Fitting a nanobody to a RelE/StbE toxin

The site on this target, a RelE/StbE family addiction module toxin from Pseudomonadota, mixes oily and aromatic side chains with charges of both signs. A binder must cover the former without burying the latter unpaired. All structures here are computed, and each outcome reflects a prediction about the interface, not a measured affinity.

Target: MNLRYTPQARSDLAEIHDYIAQENPAAARRVVQLVRDSAKALPDNPLVGRPGRVPGTRELAIGRFPFVLAYRVSSDEVQILSVIHTARAWPESF

Starting nanobody: QVQLVESGGGLVQAGGSLRLSCAASGSLLFLYNVGWYRQAPGKQRELVAAIMADGTMKYADSVKGRFTLSRDNAKNTVYLQMNSLKPEDTAVYYCNVRGRDSYWGQGTQVTVSS

Modelled complex:
Amino acid sequence: MNLRYTPQARSDLAEIHDYIAQENPAAARRVVQLVRDSAKALPDNPLVGRPGRVPGTRELAIGRFPFVLAYRVSSDEVQILSVIHTARAWPESF
Amino acid sequence: QVQLVESGGGLVQAGGSLRLSCAASGSLLFLYNVGWYRQAPGKQRELVAAIMADGTMKYADSVKGRFTLSRDNAKNTVYLQMNSLKPEDTAVYYCNVRGRDSYWGQGTQVTVSS
């Protein structure tokens, strides 16, 4: 089973790297590597992520960081669609 | 996992100041929404101040103008500067980090005597 990144997913990963690298270049490299390693495991276990918000997609949590990897599975391919920053808005009003 | 340690609480007279720290390990705080909550005995935990991942800062009306958030990303720490403290500010203060999951520190006691 092949692994492929969309243009959007490549752009997302570059943006996440640059965001983190402004504060911590070594952490930026570690996060990118963790995303790539997580994605690389998907062809062998394509259903490990949870069903995604978009029908026909799945989402894999990225370790201890607030990111998810959104992907799609076909007969021959795992396609990485995006990398999403999952920061949560406060529901409480002040 | 993500671990949070609050510090800087203590006993202070009304009108005094304290600075609380929330130091994190296991992740990078600037990627999260970070909140300070407090809970007085017999009361519900309430959100006091929050700094969003994008840097936006929000304050409860009861503390606005007296409490100030700051963030030191190199130290992976969020601070709450509390000035002009009142007996009503007496509570256990908790740091909370929200991303995919919610993480809490152990809390630090703040006691303001008159």

Numbering runs sequentially along each chain, not by an antibody scheme. Each step makes swaps in the parent, the best nanobody so far, and is compared with it. The parent carries over unless it is replaced.

Step 1. What happens when G26→V and L28→P are made together in CDR1?

Result: Predicted binding is about unchanged. G26 only grazes the target's R64, and valine finds no steady partner. Residue 28 shifts from the target's F65 to its A27, while the binder's S27 loses a hydrogen bond to the R64 backbone. The swaps may offset each other, and neither is kept.

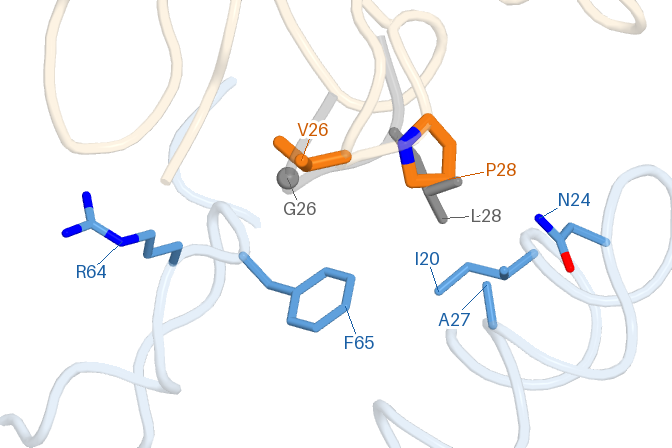
G26→V and L28→P near target A27, R64 and F65, with old side chains gray, new ones orange and target residues blue. Each close-up shows one of several predicted models, with close polar atoms joined by dashes; the text goes by what most predictions agree on, which may be fewer bonds.

Step 2. How does F30→V in CDR1 fare?

Result: The variant is expected to be a much weaker binder. F30 lies against the target's helical residues Y19, I20 and E23, with a backbone hydrogen bond to Y19. With valine, no reliable binding arrangement emerges, probably because it is too short to cover this surface.

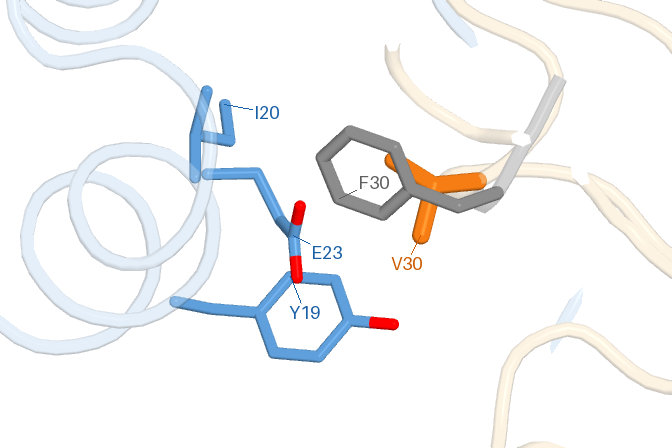
F30→V beside target Y19, I20 and E23.

Step 3. What follows from G26→N with L31→D in CDR1?

Result: Predicted binding is greatly reduced, and the complex cannot be placed with confidence. Unlike the peripheral G26, L31 nestles among the target's Y19, I20, P66 and F67, its backbone bonding to H85. Burying a charge there is probably costly, though the paired swaps cannot be separated.

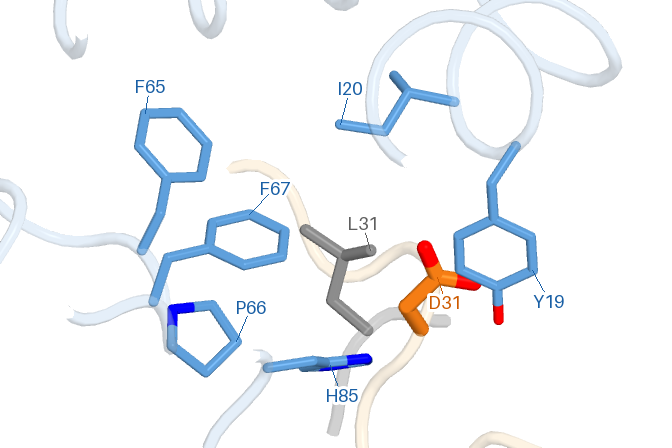
L31→D laid onto the parent's pose, among target Y19, I20, P66, F67 and H85.

Step 4. What does A53→Y do in CDR2?

Result: It is predicted to strengthen binding greatly. Alanine offers only a backbone hydrogen bond to the target's Y19. Tyrosine retains it and also rests against H85, A87 and R88. This added coverage seems to outweigh some lost contact with the target's W90 and F94. The variant becomes the parent.

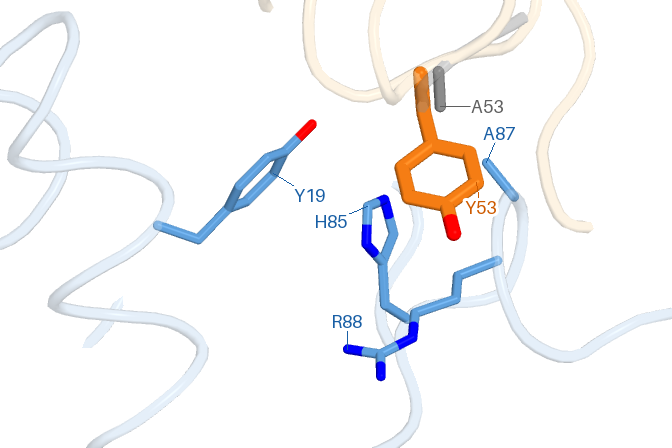
A53→Y with target Y19, H85, A87 and R88.

Step 5. How does S27→N in CDR1 compare?

Result: The swap is predicted to be deleterious. Serine hydrogen-bonds to the target's R64 backbone, whereas asparagine merely brushes F65. The longer polar side chain apparently cannot fit the same short gap.

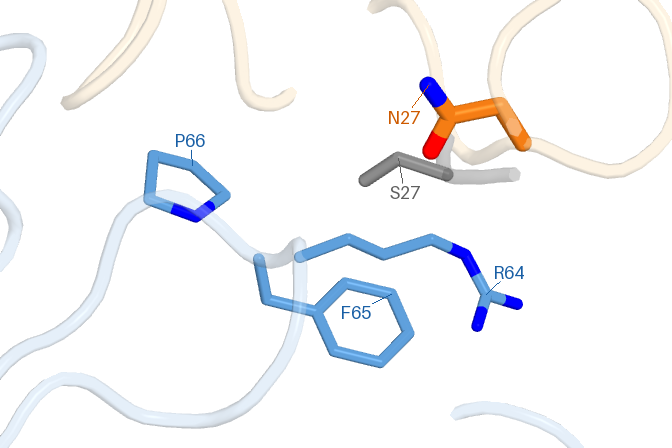
S27→N near target R64, F65 and P66.

Step 6. What is the effect of Y32→R in CDR1?

Result: Predicted binding is sharply reduced, with no dependable model of the complex. Y32 leans on the target's P66 and hydrogen-bonds to the R64 backbone. Arginine probably suffers from replacing a flat ring with a flexible, positive side chain near R64.

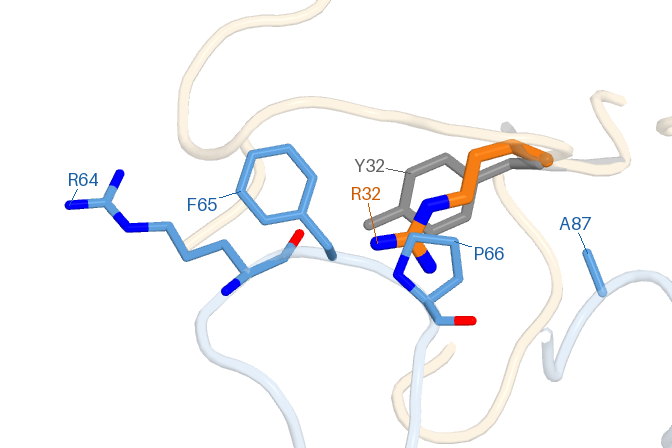
Y32→R laid onto the parent's pose, near target R64, F65 and P66.

Step 7. What happens with Y53→L in CDR2?

Result: A weaker binder is expected. Leucine still touches the target's H85 but loses A87, R88 and the backbone bond to Y19. Hydrophobicity alone seems unable to replace tyrosine's reach and flat face.

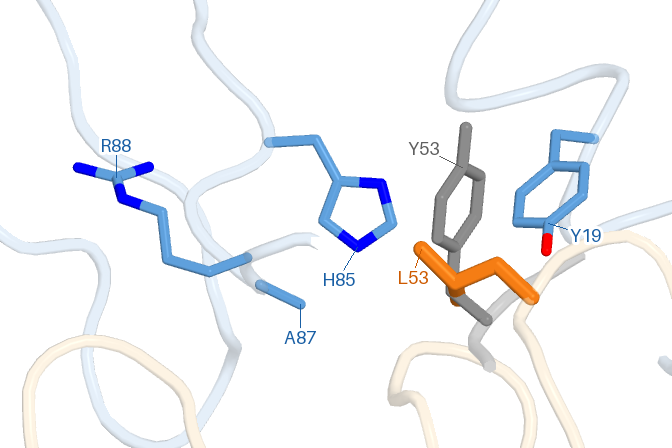
Y53→L with target Y19, H85, A87 and R88.

Step 8. How does L31→N in CDR1 fare?

Result: It is predicted to be strongly deleterious. Leucine fills the hollow lined by the target's Y19, I20, F65, P66 and F67, while asparagine yields no trustworthy pose. Being similar in size and uncharged, asparagine suggests that polarity itself is unwelcome here.

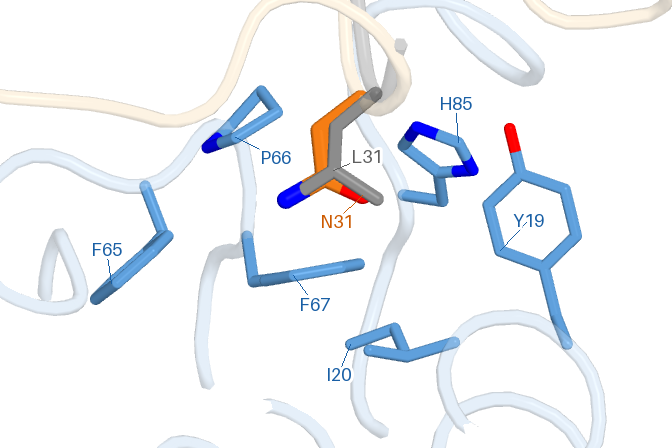
L31→N laid onto the parent's pose, among target Y19, I20, F65, P66 and F67.

Step 9. What does R100→Y do in CDR3?

Result: Predicted binding is improved. Arginine contacts the target's T86 but sits close to the like-charged R50. Tyrosine keeps the backbone bond to T86, settles against R50, A61, V68, T86 and W90, and hydrogen-bonds to E59. Less repulsion and a closer fit probably both help. This is the new parent.

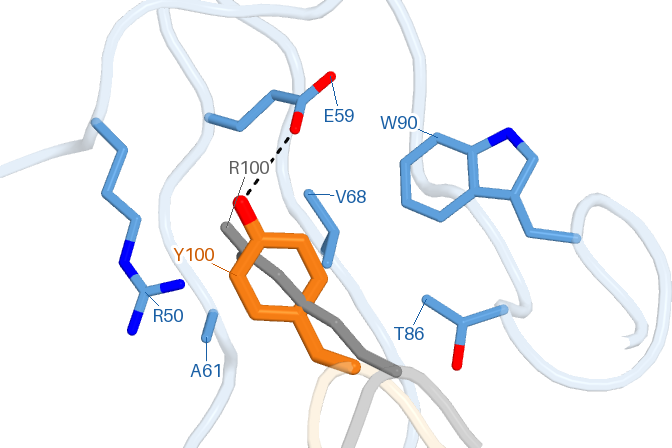
R100→Y among target R50, E59, A61, V68, T86 and W90.

Step 10. What follows from A50→F in CDR2?

Result: The swap is predicted to weaken binding. Alanine touches the target's F94, and phenylalanine adds W90. However, the binder's N33 shifts from target A87 to R88 and W90, and its M52 leaves F94. The ring may disturb its neighbors more than its extra contact repays.

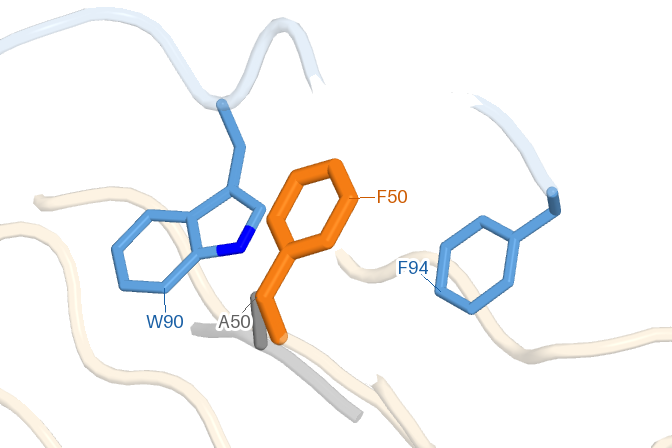
A50→F beside target W90 and F94.

Step 11. What is the effect of D101→E in CDR3?

Result: It is predicted to be neutral. Aspartate scarcely meets the target's R50, while the longer glutamate forms a salt bridge with it. Such a pair may gain little over contact with water. D101 stays.

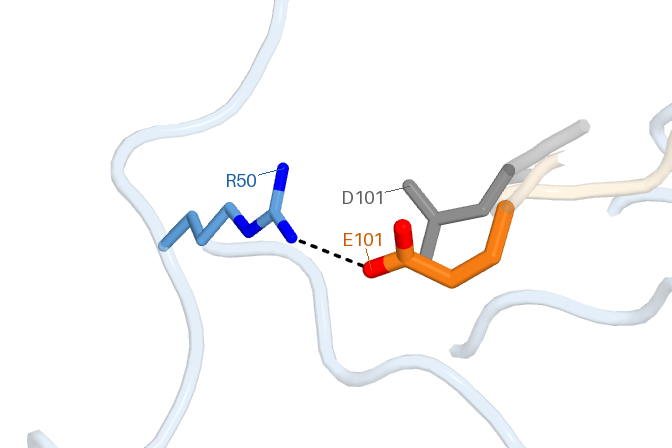
D101→E near target R50.

Step 12. How does G26→T in CDR1 compare?

Result: Predicted binding is much reduced. Threonine makes no lasting target contact in place of glycine's faint touch on R64, and the binder's S27 loses its bond to the R64 backbone. Yet valine, paired with L28→P, was tolerated despite the same loss, so the contacts do not explain this drop.

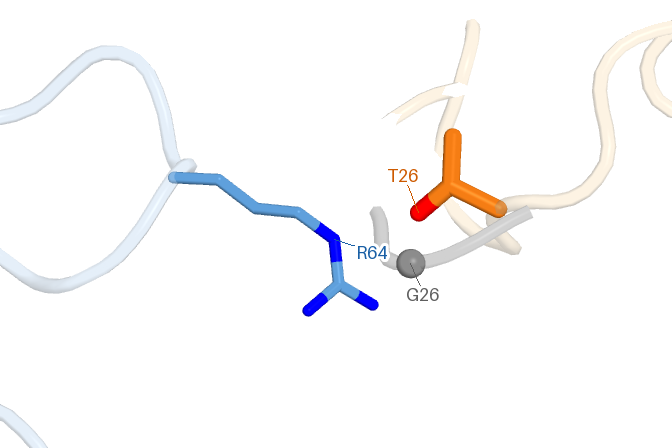
G26→T near target R64.

Step 13. What happens with Y32→F in CDR1?

Result: Predicted binding is essentially unchanged. The ring stays on the target's P66, while the hydrogen bond to the R64 backbone disappears. Together with Y32→R, this suggests that the ring matters more than the hydroxyl. The parent retains Y32.

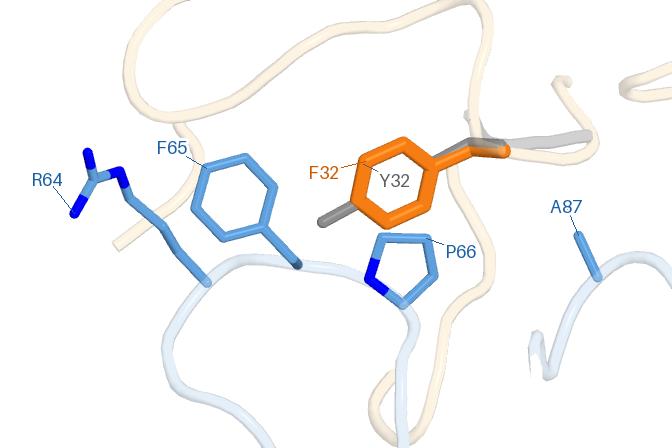
Y32→F beside target R64, F65 and P66.

Step 14. What does R98→K do in CDR3?

Result: The swap is predicted to be roughly neutral. Arginine lies along the target's E92 and F94, whereas lysine forms a salt bridge with E92 and leaves F94. The trade appears even, and R98 stays.

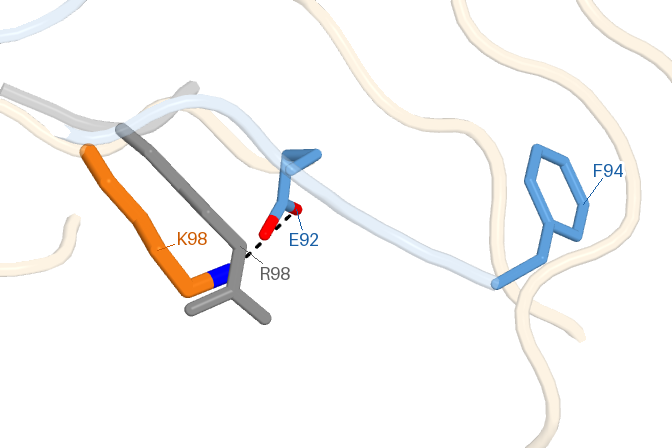
R98→K with target E92 and F94.

Step 15. How does Y100→F in CDR3 fare?

Result: A much weaker binder is expected. Phenylalanine keeps the contacts with the target's R50, A61, V68 and T86 but loses W90 and the hydrogen bond to E59. Unlike at binder position 32, the hydroxyl appears important, probably because it satisfies an acidic group beside the ring.

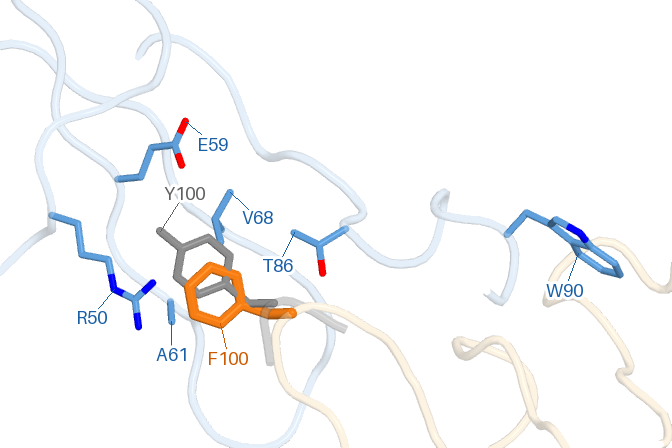
Y100→F among target R50, E59, A61, V68, T86 and W90.

Step 16. What follows from combining A50→F in CDR2 with R98→K in CDR3?

Result: The pair is predicted to be beneficial. F50 extends alanine's contact with the target's F94 to E92 and S93. K98 gives up arginine's contact with F94, forming a salt bridge with E92 and a backbone bond to T86. The binder's M52 moves onto target P91 and E92.

On this same parent, A50→F alone is predicted to be deleterious and R98→K neutral, so the gain belongs to the combination. Perhaps lysine leaves room for the target's loop to settle around the ring. Both swaps enter the parent.

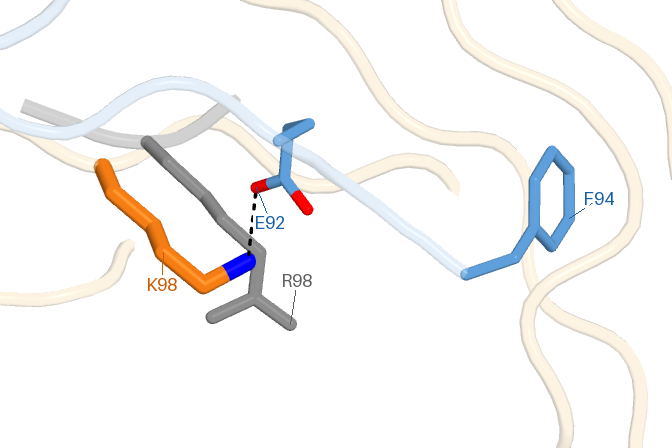
R98→K beside target E92 and F94.

Step 17. What is the effect of N33→F in CDR1?

Result: It is predicted to weaken binding severely. Asparagine touches the target's A87 and E92 and hydrogen-bonds to the A87 backbone. Phenylalanine contacts W90 and E92 but cannot make that bond. The binder's F50 also loses target S93, and its M52 loses E92, which suggests crowding. N33 stays.

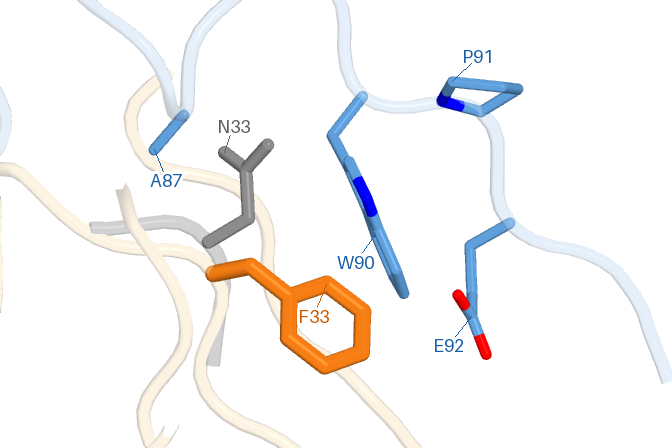
N33→F near target A87, W90, P91 and E92.

The best design comes from step 16 and carries A50→F, A53→Y, R98→K and R100→Y. It is expected to be a much stronger binder than the start, with a confidently modelled interface.

Final nanobody: QVQLVESGGGLVQAGGSLRLSCAASGSLLFLYNVGWYRQAPGKQRELVAFIMYDGTMKYADSVKGRFTLSRDNAKNTVYLQMNSLKPEDTAVYYCNVKGYDSYWGQGTQVTVSS

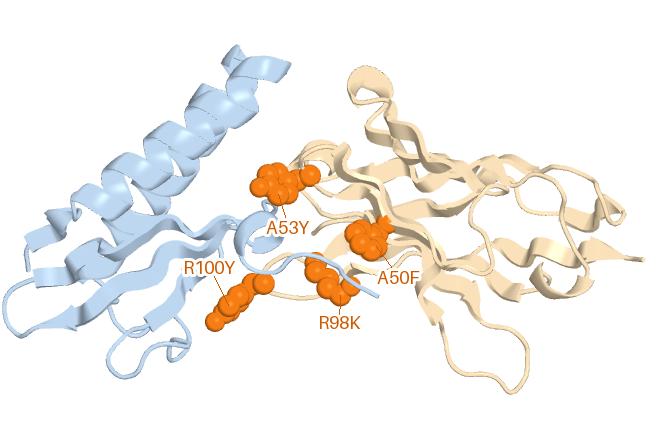
The final complex, with the target pale blue, the binder pale orange and side chains that differ from the start as orange spheres.

What does this target want from a binder? The predictions favor a nonpolar CDR1 core: a large ring at position 30 against the target's Y19 and I20, leucine at 31 in the hollow by P66 and F67, and tyrosine or phenylalanine at 32 on P66. Around it, they favor glycine at 26 and small polar partners for the target's backbone, serine at 27 and asparagine at 33.

They also favor tyrosine at binder position 53, across the target's H85, A87 and R88, and at 100, where the hydroxyl meets E59. Against the target's loop from E92 to F94, phenylalanine at 50 is favored when paired with lysine at 98.

The changes to avoid, by these predictions, are shrinking the ring at 30, making 31 polar, putting arginine at 32 or 100, adding bulk at 33 and removing the hydroxyl at 100. A new salt bridge alone brings no predicted gain at either 98 or 101.